How can a small helical protein grip a surface made mostly of loops, where greasy side chains lie among exposed backbone groups and charges? That is the problem posed by this site on an adenine methyltransferase.

Target sequence: MPFPKKKYQIIYADPAWTFRTYSSKGQKRSAIRHYNTLSINDICNLPISDISDDNCTLFLWAIDTMLPEAFRVIEEWGFTYKTVGFTWVKQNINSDGYFTGMGYWTRCNPEQCLLATKGKPKRISKSVKQLVISKRQEHSKKPDIIRDNIVELCGDKTRIELFARQRVDGWDSWGDEI

Starting 74-residue minibinder: MSEEVKERIREIYRQYESGELDENELVEEIARAAKAGGYIVQELTDEQAAGIMHHVASEFDEAKELVDYLLSLQ

Co-folded model of the target and the binder:
């Protein structure tokens, strides 16, 4: 799927971190058909500079065990890491309390959305909170409220979701699952 | 997922049940099996492949749930 011929002031991404089981859409080859696997180098080499405005804010979901790789992706895409933009704390679907995952060493819960910038994008709200507490959903879906929080933080600017699983009003979308 | 990789995952789970492997080792062995079977890109180190599988595991509360999920894959 080619990138749009458009520059974006906001880029929001949840990359497929090199293990995905079975993808039925558009793939007929043996191993790739079962797993849509991108190497870290493949992600780094995406032509983000073709779609990023000179002043651009990046929101990138990372996984705890691959944080060094996420920082490399940010750097290779031409951005400067600033902070954790959002921390998502997962609540149980069917009970009160917080989800407990297997994790590594510690039992795990939160996921981090990193914030990085290129140029000098402007924040328009000082009131957007880093902490997002919501119920977990199927298929590792991130909370929909994050898109609204990004727009509140950054303003109504040109924006794209990369690796999108759905089309959402106000966002352009790029990804294999739309 | 190939039956060869699934049989290795079943054996790894039996080792976990017997106490030969702890939970972290279970996930690490599964990652090695998946990588050897071509389901994790070869450019990753074993440590990185383990990191990928720990992230997959993060969706599950217990090892049995993780293993059942993996064995259900086509």
């Amino acid at each position: 799927m080619p990138f749009p011929k458009k520059k974006y002031q906001i880029i929001y991404a949840d990359p497929a971190w090199t293990f995905r089981t079975y993808s039925s859409k558009g793939q007929k080859r043996s191993a790739i058909r079962h797993y849509n696997t991108l190497s870290i180098n493949d992600i780094c080499n995406l032509p983000i500079s073709d779609i990023s405005d000179d002043n651009c804010t990046l929101f990138l979901w990372a996984i705890d065990t691959m944080l060094p790789e996420a920082f490399r992706v940010i750097e290779e895409w031409g951005f400067t890491y600033k902070t954790v933009g959002f921390t998502w704390v997962k609540q149980n679907i069917n009970s009160d309390g917080y989800f407990t995952g297997m994790g590594y060493w510690t039992r795990c819960n939160p996921e981090q959305c990193l914030l990085a910038t290129k140029g000098k994008p402007k924040r328009i709200s000082k009131s957007v909170k880093q902490l997002v507490i919501s119920k977990r959903q199927e298929h590792s879906k991130k909370p929909d409220i994050i898109r609204d929080n990004i727009v509140e933080l950054c303003g109504d600017k040109t924006r794209i979701e990369l690796f999108a699983r759905q089309r959402v009003d106000g966002w352009d979308s790029w990804g294999d699952e739309i | 997922m190939s039956e060869e990789v699934k049989e290795r995952i079943r054996e790894i789970y039996r080792q976990y049940e017997s106490g030969e492997l702890d939970e972290n080792e279970l996930v690490e062995e599964i990652a090695r099996a998946a990588k050897a079977g071509g389901y994790i890109v070869q450019e990753l180190t074993d440590e990185q492949a383990a990191g990928i599988m720990h992230h997959v595991a993060s969706e599950f509360d217990e090892a049995k749930e993780l293993v059942d999920y993996l064995l259900s894959l086509q």

Every structure here is computed, and every outcome is inferred from those models without measurement. Mutated residues are always the binder's, and each variant is built on and compared with the best design so far.

## Variant 1

Q: Binder Ile40 and Ile52 pack against target Phe19, Ile52 also meets target Met66, and Gln48 hydrogen-bonds to target Glu69. Does I40M+Q48R+I52E impair predicted binding?

A: Yes, predicted binding is impaired. Arg48 gains a salt bridge to target Glu69, but Met40 only grazes Phe19, and Glu52 trades its partners for target Thr18. Lost hydrophobic packing may outweigh the new charge pair.

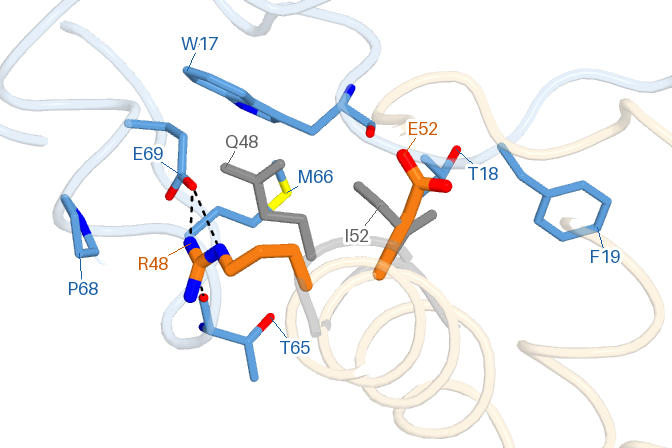
I52E and Q48R near target Phe19, Met66 and Glu69, with old side chains gray, new ones orange and target residues blue. Here and below, any dashes link polar atoms that lie close in one sampled model; the description keeps to bonds found in a majority of the models.

## Variant 2

Q: Binder His54, in helix 3, hydrogen-bonds to the target's Gly103 backbone and rests on its Tyr104; Tyr69 has no steady partner. Is H54F+Y69H deleterious to modelled binding?

A: No, it is predicted to be advantageous, and both mutations are kept. Phe54 packs against target Gly103 and Tyr104, while binder Asn24 gains backbone partners in that loop. His69 makes no steady contact, so the nonpolar ring is the likelier cause.

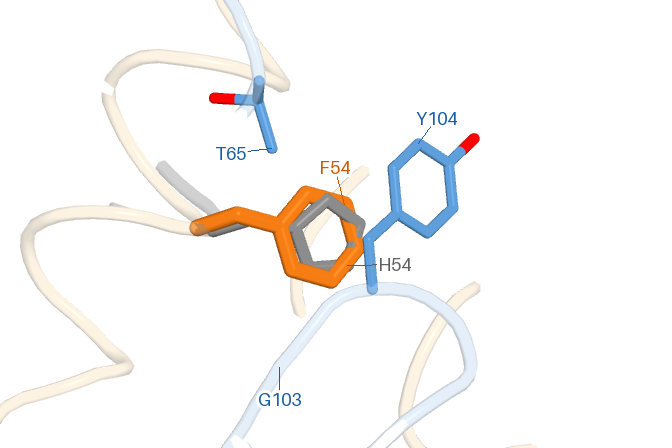
H54F beside target Gly103 and Tyr104.

## Variant 3

Q: Binder Ile52 now touches target Trp17, Thr18, Phe19 and Met66, and Leu66 lies against target Met102. Does I52T+L66I improve predicted recognition?

A: No, predicted recognition worsens. Ile66 still reaches Met102, but Thr52 retains only Thr18. The smaller, more polar threonine probably underfills this hydrophobic patch.

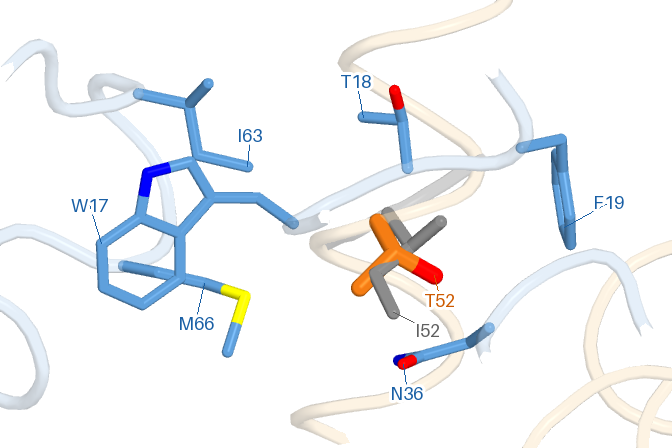
I52T near target Trp17, Thr18, Phe19 and Met66.

## Variant 4

Q: The backbone of binder Gly51 hydrogen-bonds to target Thr65, and Leu73 rests on target Thr21. What does G51A+L73H do to predicted affinity?

A: It reduces predicted affinity sharply, leaving no reliable model of the complex. An added methyl might crowd the close approach at position 51, but there are no contacts to confirm this.

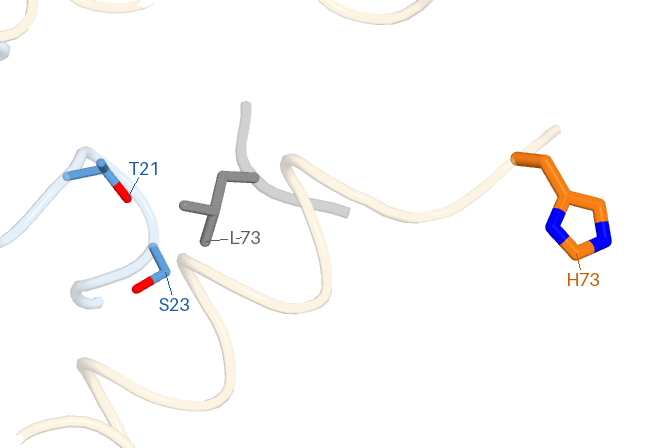
L73H near target Thr21 and Ser23, with the variant overlaid on the earlier design's pose.

## Variant 5

Q: Binder Asp61 makes a backbone hydrogen bond to target Arg107, and Ala63 brushes target Met102. Is D61S+A63P expected to bind more tightly or more loosely?

A: More tightly, in the model, and both mutations carry forward. Ser61 keeps that bond and adds one to the target's Thr100 backbone. Pro63 packs against Met102 and may stiffen the start of helix 4. Either could account for the gain.

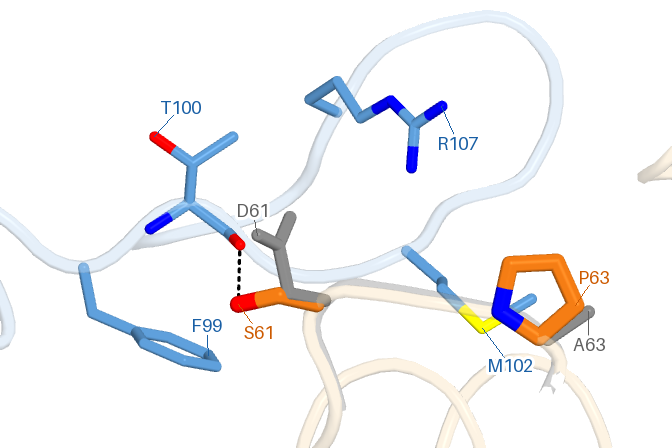
D61S and A63P beside target Thr100, Met102 and Arg107.

## Variant 6

Q: Binder Glu23 touches target Met102 and pairs with Arg107, Ala34 skims target Phe19, and Phe54 covers target Gly103 and Tyr104. What does E23M+A34H+F54L do to the modelled interaction?

A: It loosens the modelled interaction. His34 packs on Phe19, but Met23 loses the salt bridge and Leu54 exchanges Gly103 for target Thr65. Leucine may fit the loop less well than a flat ring.

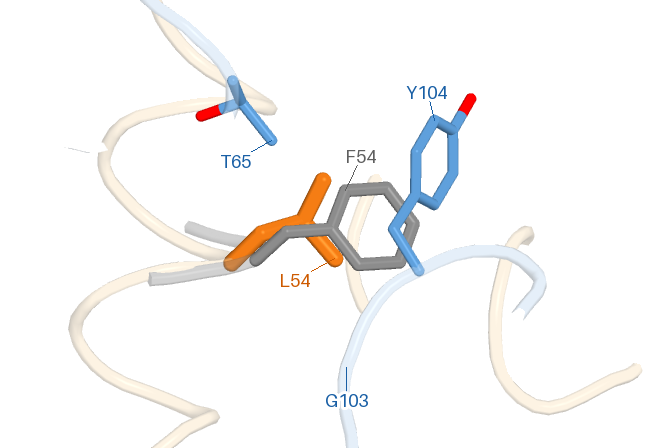
F54L near target Thr65, Gly103 and Tyr104.

## Variant 7

Q: Binder Asn24 hydrogen-bonds to the target backbone at Gly103 and Trp105 and, like Phe54, packs against target Tyr104. Does N24I+F54Y impair predicted binding?

A: Yes, predicted binding suffers. Ile24 makes only glancing contact, while Tyr54 keeps phenylalanine's partners. Poor packing at 24 or an awkward hydroxyl at 54 could be responsible.

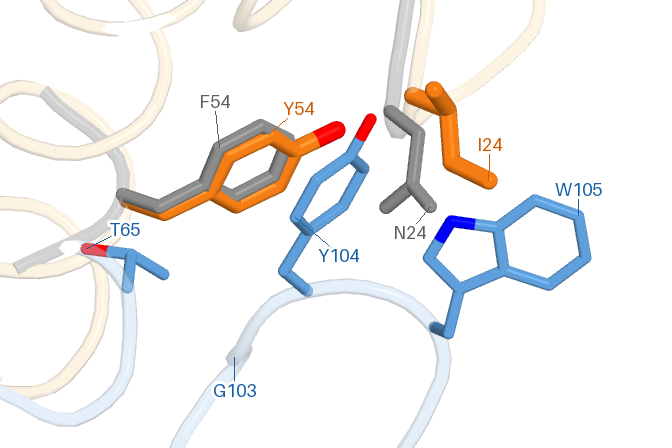
F54Y and N24I beside target Gly103, Tyr104 and Trp105.

## Variant 8

Q: Binder Val56 sits against target Phe19, and Leu66 against target Met102. Is V56I+L66D deleterious to modelled binding?

A: Yes, severely: the prediction yields no trustworthy binding arrangement. Burying aspartate beside methionine is a plausible cause, though the larger Ile56 could also crowd the interface.

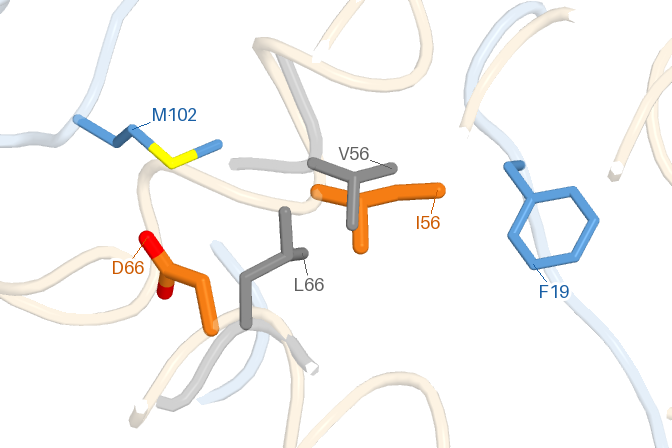
V56I and L66D with target Phe19 and Met102.

## Variant 9

Q: Binder Asn24 and Phe54 both engage the target loop around Gly103 and Tyr104. Does N24D+F54H improve predicted recognition?

A: No, predicted recognition declines. Asp24 still touches Tyr104 but loses its bonds to the target backbone, and His54 regains the bond to Gly103. This loop may favor nonpolar cover over a charge or a polar ring.

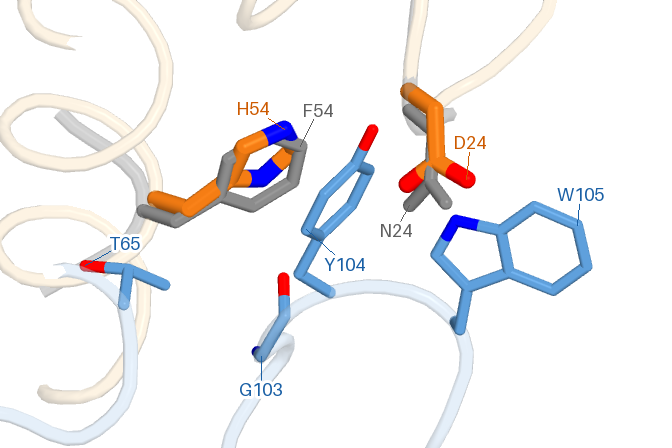
F54H and N24D near target Gly103, Tyr104 and Trp105.

## Variant 10

Q: Binder Asn24 bonds to that same loop, Val41 touches target Thr37 and Ser39, and Leu44 grazes target Ile40. What does N24V+V41P+L44D do to predicted affinity?

A: It raises predicted affinity, and all three mutations are kept. Asp44 packs against target Ser39 and Ile40 and hydrogen-bonds to the latter's backbone, plausibly capping the start of a target helix. Pro41 retains Ser39. Val24 rests on target Tyr104 without asparagine's hydrogen bonds, so those appear dispensable here. No single mutation can be credited.

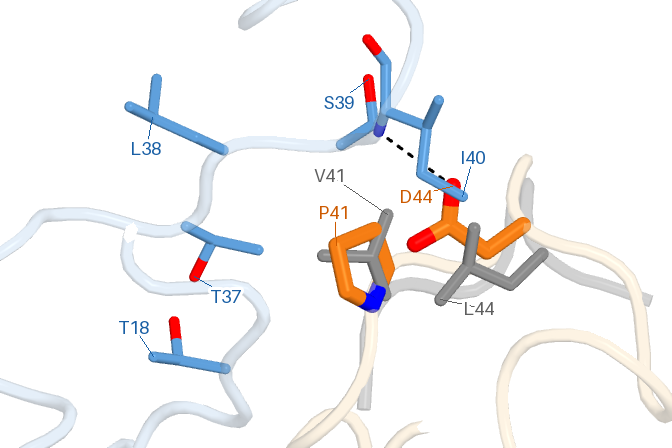
V41P and L44D beside target Thr37, Ser39 and Ile40.

## Variant 11

Q: Binder Glu62 lightly contacts target Met102, and His69 has no steady partner. Is E62D+H69W expected to bind more tightly or more loosely?

A: Neither; it is predicted to bind about as well and is not adopted. Trp69 reaches target Thr21 and Asp62 stays marginal, while binder Ser61 loses its bond to target Thr100. These small changes may cancel.

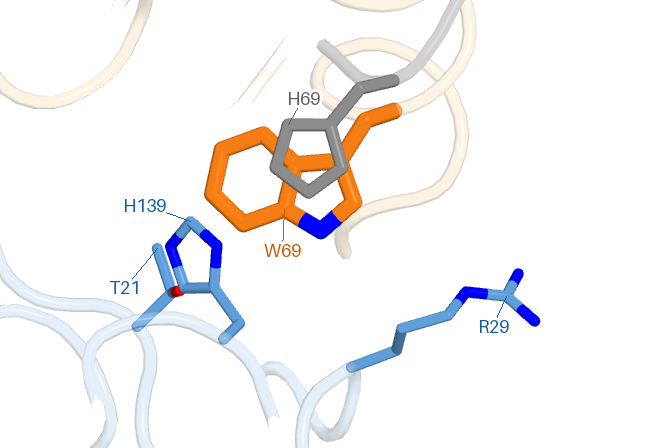
H69W near target Thr21, Arg29 and His139.

## Variant 12

Q: Binder Ile40 lies against target Phe19, while His69 remains unengaged. What does I40L+H69W do to the modelled interaction?

A: Nothing notable; the modelled interaction holds. Leu40 preserves the contact, as a similar hydrophobe might, and Trp69 touches target Phe19 and Thr21 without evident benefit.

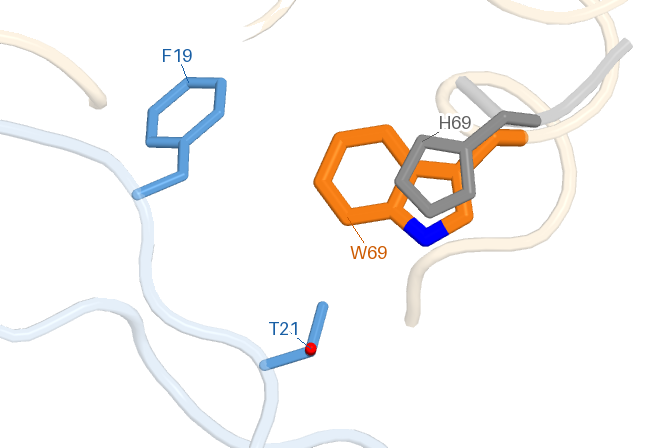
H69W beside target Phe19 and Thr21.

## Variant 13

Q: Binder Leu73 now rests on target Phe19, and His69 lacks a partner. Does H69W+L73Q impair predicted binding?

A: No, predicted binding is left intact. Gln73 hydrogen-bonds to target Thr21, and Trp69 meets target His139. The tryptophan's shifting partners suggest it has no defined pocket.

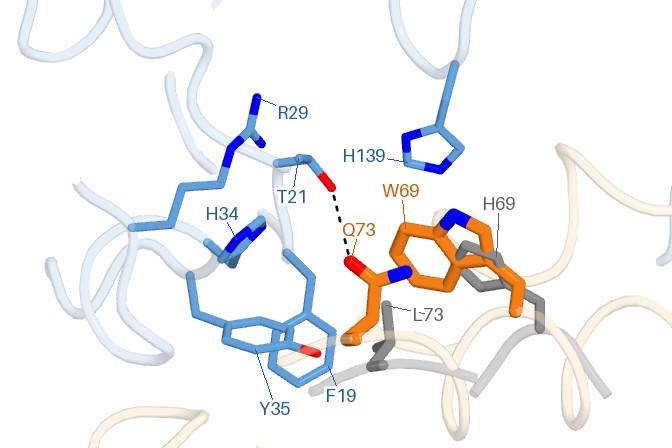
L73Q and H69W near target Phe19, Thr21 and His139.

## Variant 14

Q: Binder Glu47 makes no lasting contact, and Leu73 touches target Phe19. Is E47R+L73Q deleterious to modelled binding?

A: No, it is predicted to be neutral. Arg47 forms a salt bridge with target Glu69 and Gln73 bonds to target Thr21, but binder Asp44 and Gln48 lose packing against target Ile40. The polar gains may merely offset that loss.

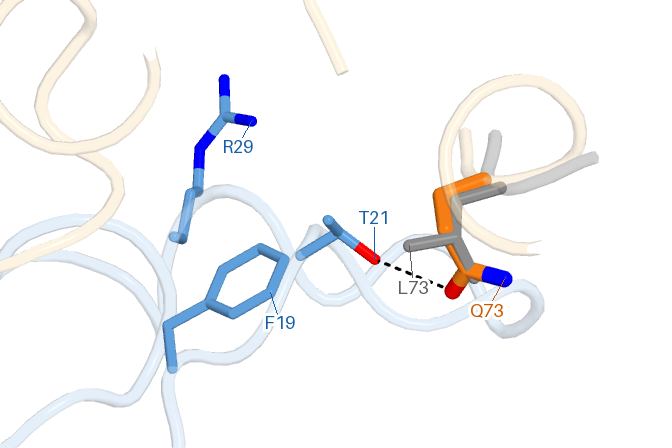
L73Q near target Phe19 and Thr21.

## Variant 15

Q: Binder Ala57 packs against target Met102. Glu59, although close to target Glu111, forms salt bridges with target Lys90 and Arg136 and hydrogen-bonds to Ser140. Does A57D+E59L improve predicted recognition?

A: No, predicted recognition becomes far worse. Leu59 loses both salt bridges and the Ser140 hydrogen bond. Asp57 bonds to the target's Gly103 backbone but puts a charge against Met102. Both mutations look chemically mismatched, and their effects cannot be separated.

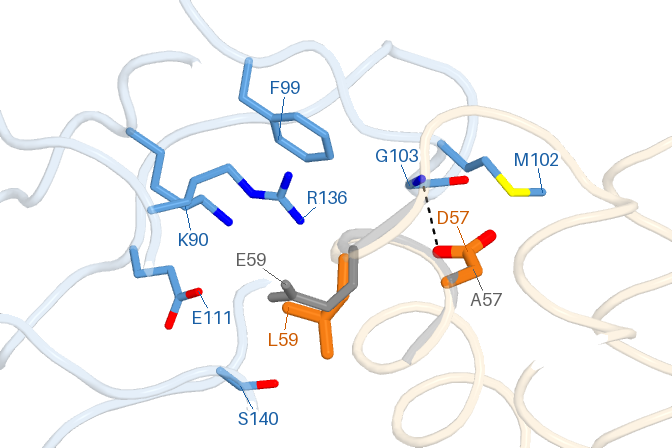
E59L and A57D among target Lys90, Met102, Arg136 and Ser140.

## Variant 16

Q: Binder Phe54 covers target Gly103 and Tyr104, and Phe60 shares a backbone hydrogen bond with target Met102. What does F54Y+F60Y do to predicted affinity?

A: It reduces predicted affinity. Both tyrosines keep those contacts, although binder Leu66 loses Met102, so the cause is unclear. Tyr54 also appears in the weaker variant 7, casting suspicion on its hydroxyl.

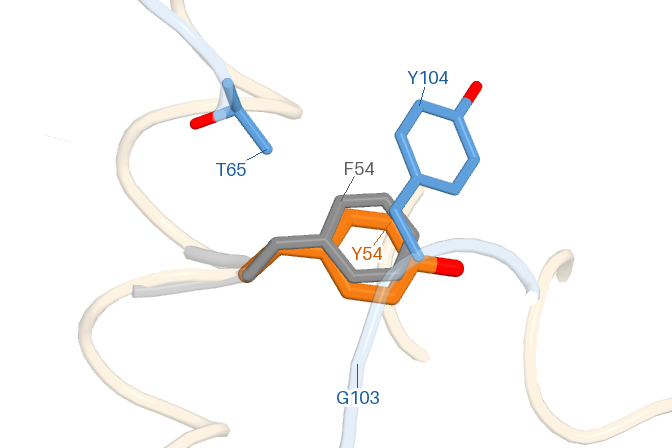
F54Y beside target Gly103 and Tyr104.

## Variant 17

Q: Binder Glu62 skims target Met102, His69 is unengaged, and Leu73 touches target Phe19. Is E62D+H69W+L73Q expected to bind more tightly or more loosely?

A: Neither; predicted binding is about the same. Asp62 remains marginal, Trp69 meets target His139, and Gln73 bonds to target Thr21. These positions seem peripheral, even in combination.

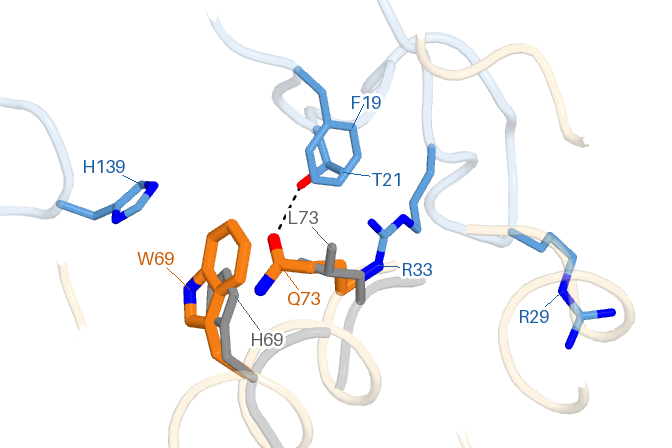
L73Q and H69W near target Phe19, Thr21 and His139.

## Variant 18

Q: Binder Glu23 touches target Met102 and forms a salt bridge with Arg107; Gly38 has no steady partner. What does E23S+G38A do to the modelled interaction?

A: Little changes in the prediction, although neither Ser23 nor Ala38 makes a steady contact. The salt bridge seems expendable, so its loss probably does not explain variant 6.

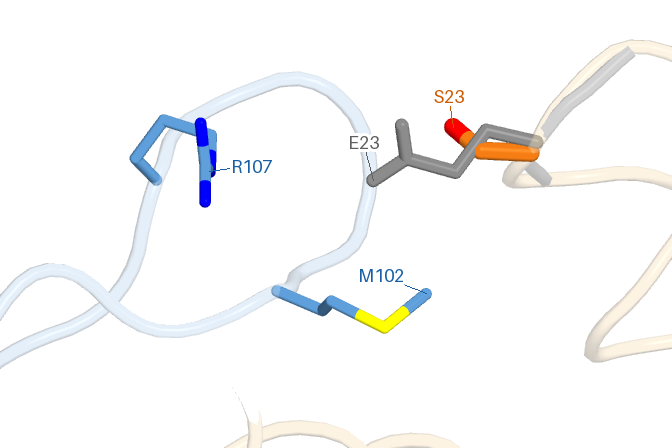
E23S near target Met102 and Arg107.

## The best design

Variant 10 is the best overall. It carries N24V+V41P+L44D+H54F+D61S+A63P+Y69H and is predicted to bind far better than the start, with a confidently modelled interface.

Final sequence: MSEEVKERIREIYRQYESGELDEVELVEEIARAAKAGGYIPQEDTDEQAAGIMFHVASEFSEPKELVDHLLSLQ

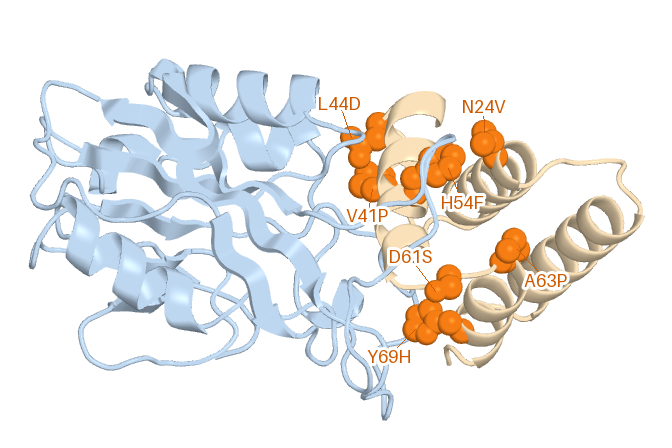
The whole final complex, with the target pale blue, the binder pale orange and side chains that differ from the start as orange spheres.

## What this target wants

The predictions favor hydrophobic cover on three patches, though no mutation is tested alone. Binder Ile40 (or leucine), Ile52 and Val56 surround target Trp17, Phe19 and Met66. Binder Ala57, Pro63 and Leu66 enclose target Met102. Binder Val24 and Phe54 meet target Tyr104, and every variant replacing Phe54 fares worse.

The favored polar groups have specific partners: binder Glu59 between target Lys90 and Arg136, and binder Asp44 and Ser61 against exposed target backbone. Binder positions 23, 47, 62, 69 and 73 tolerate some changes, with no predicted gain from the new contacts tried there.

The models argue against polar residues at binder position 52, charges at 57 or 66, a hydrophobe at 59 and, more tentatively, extra bulk at Gly51 or Val56.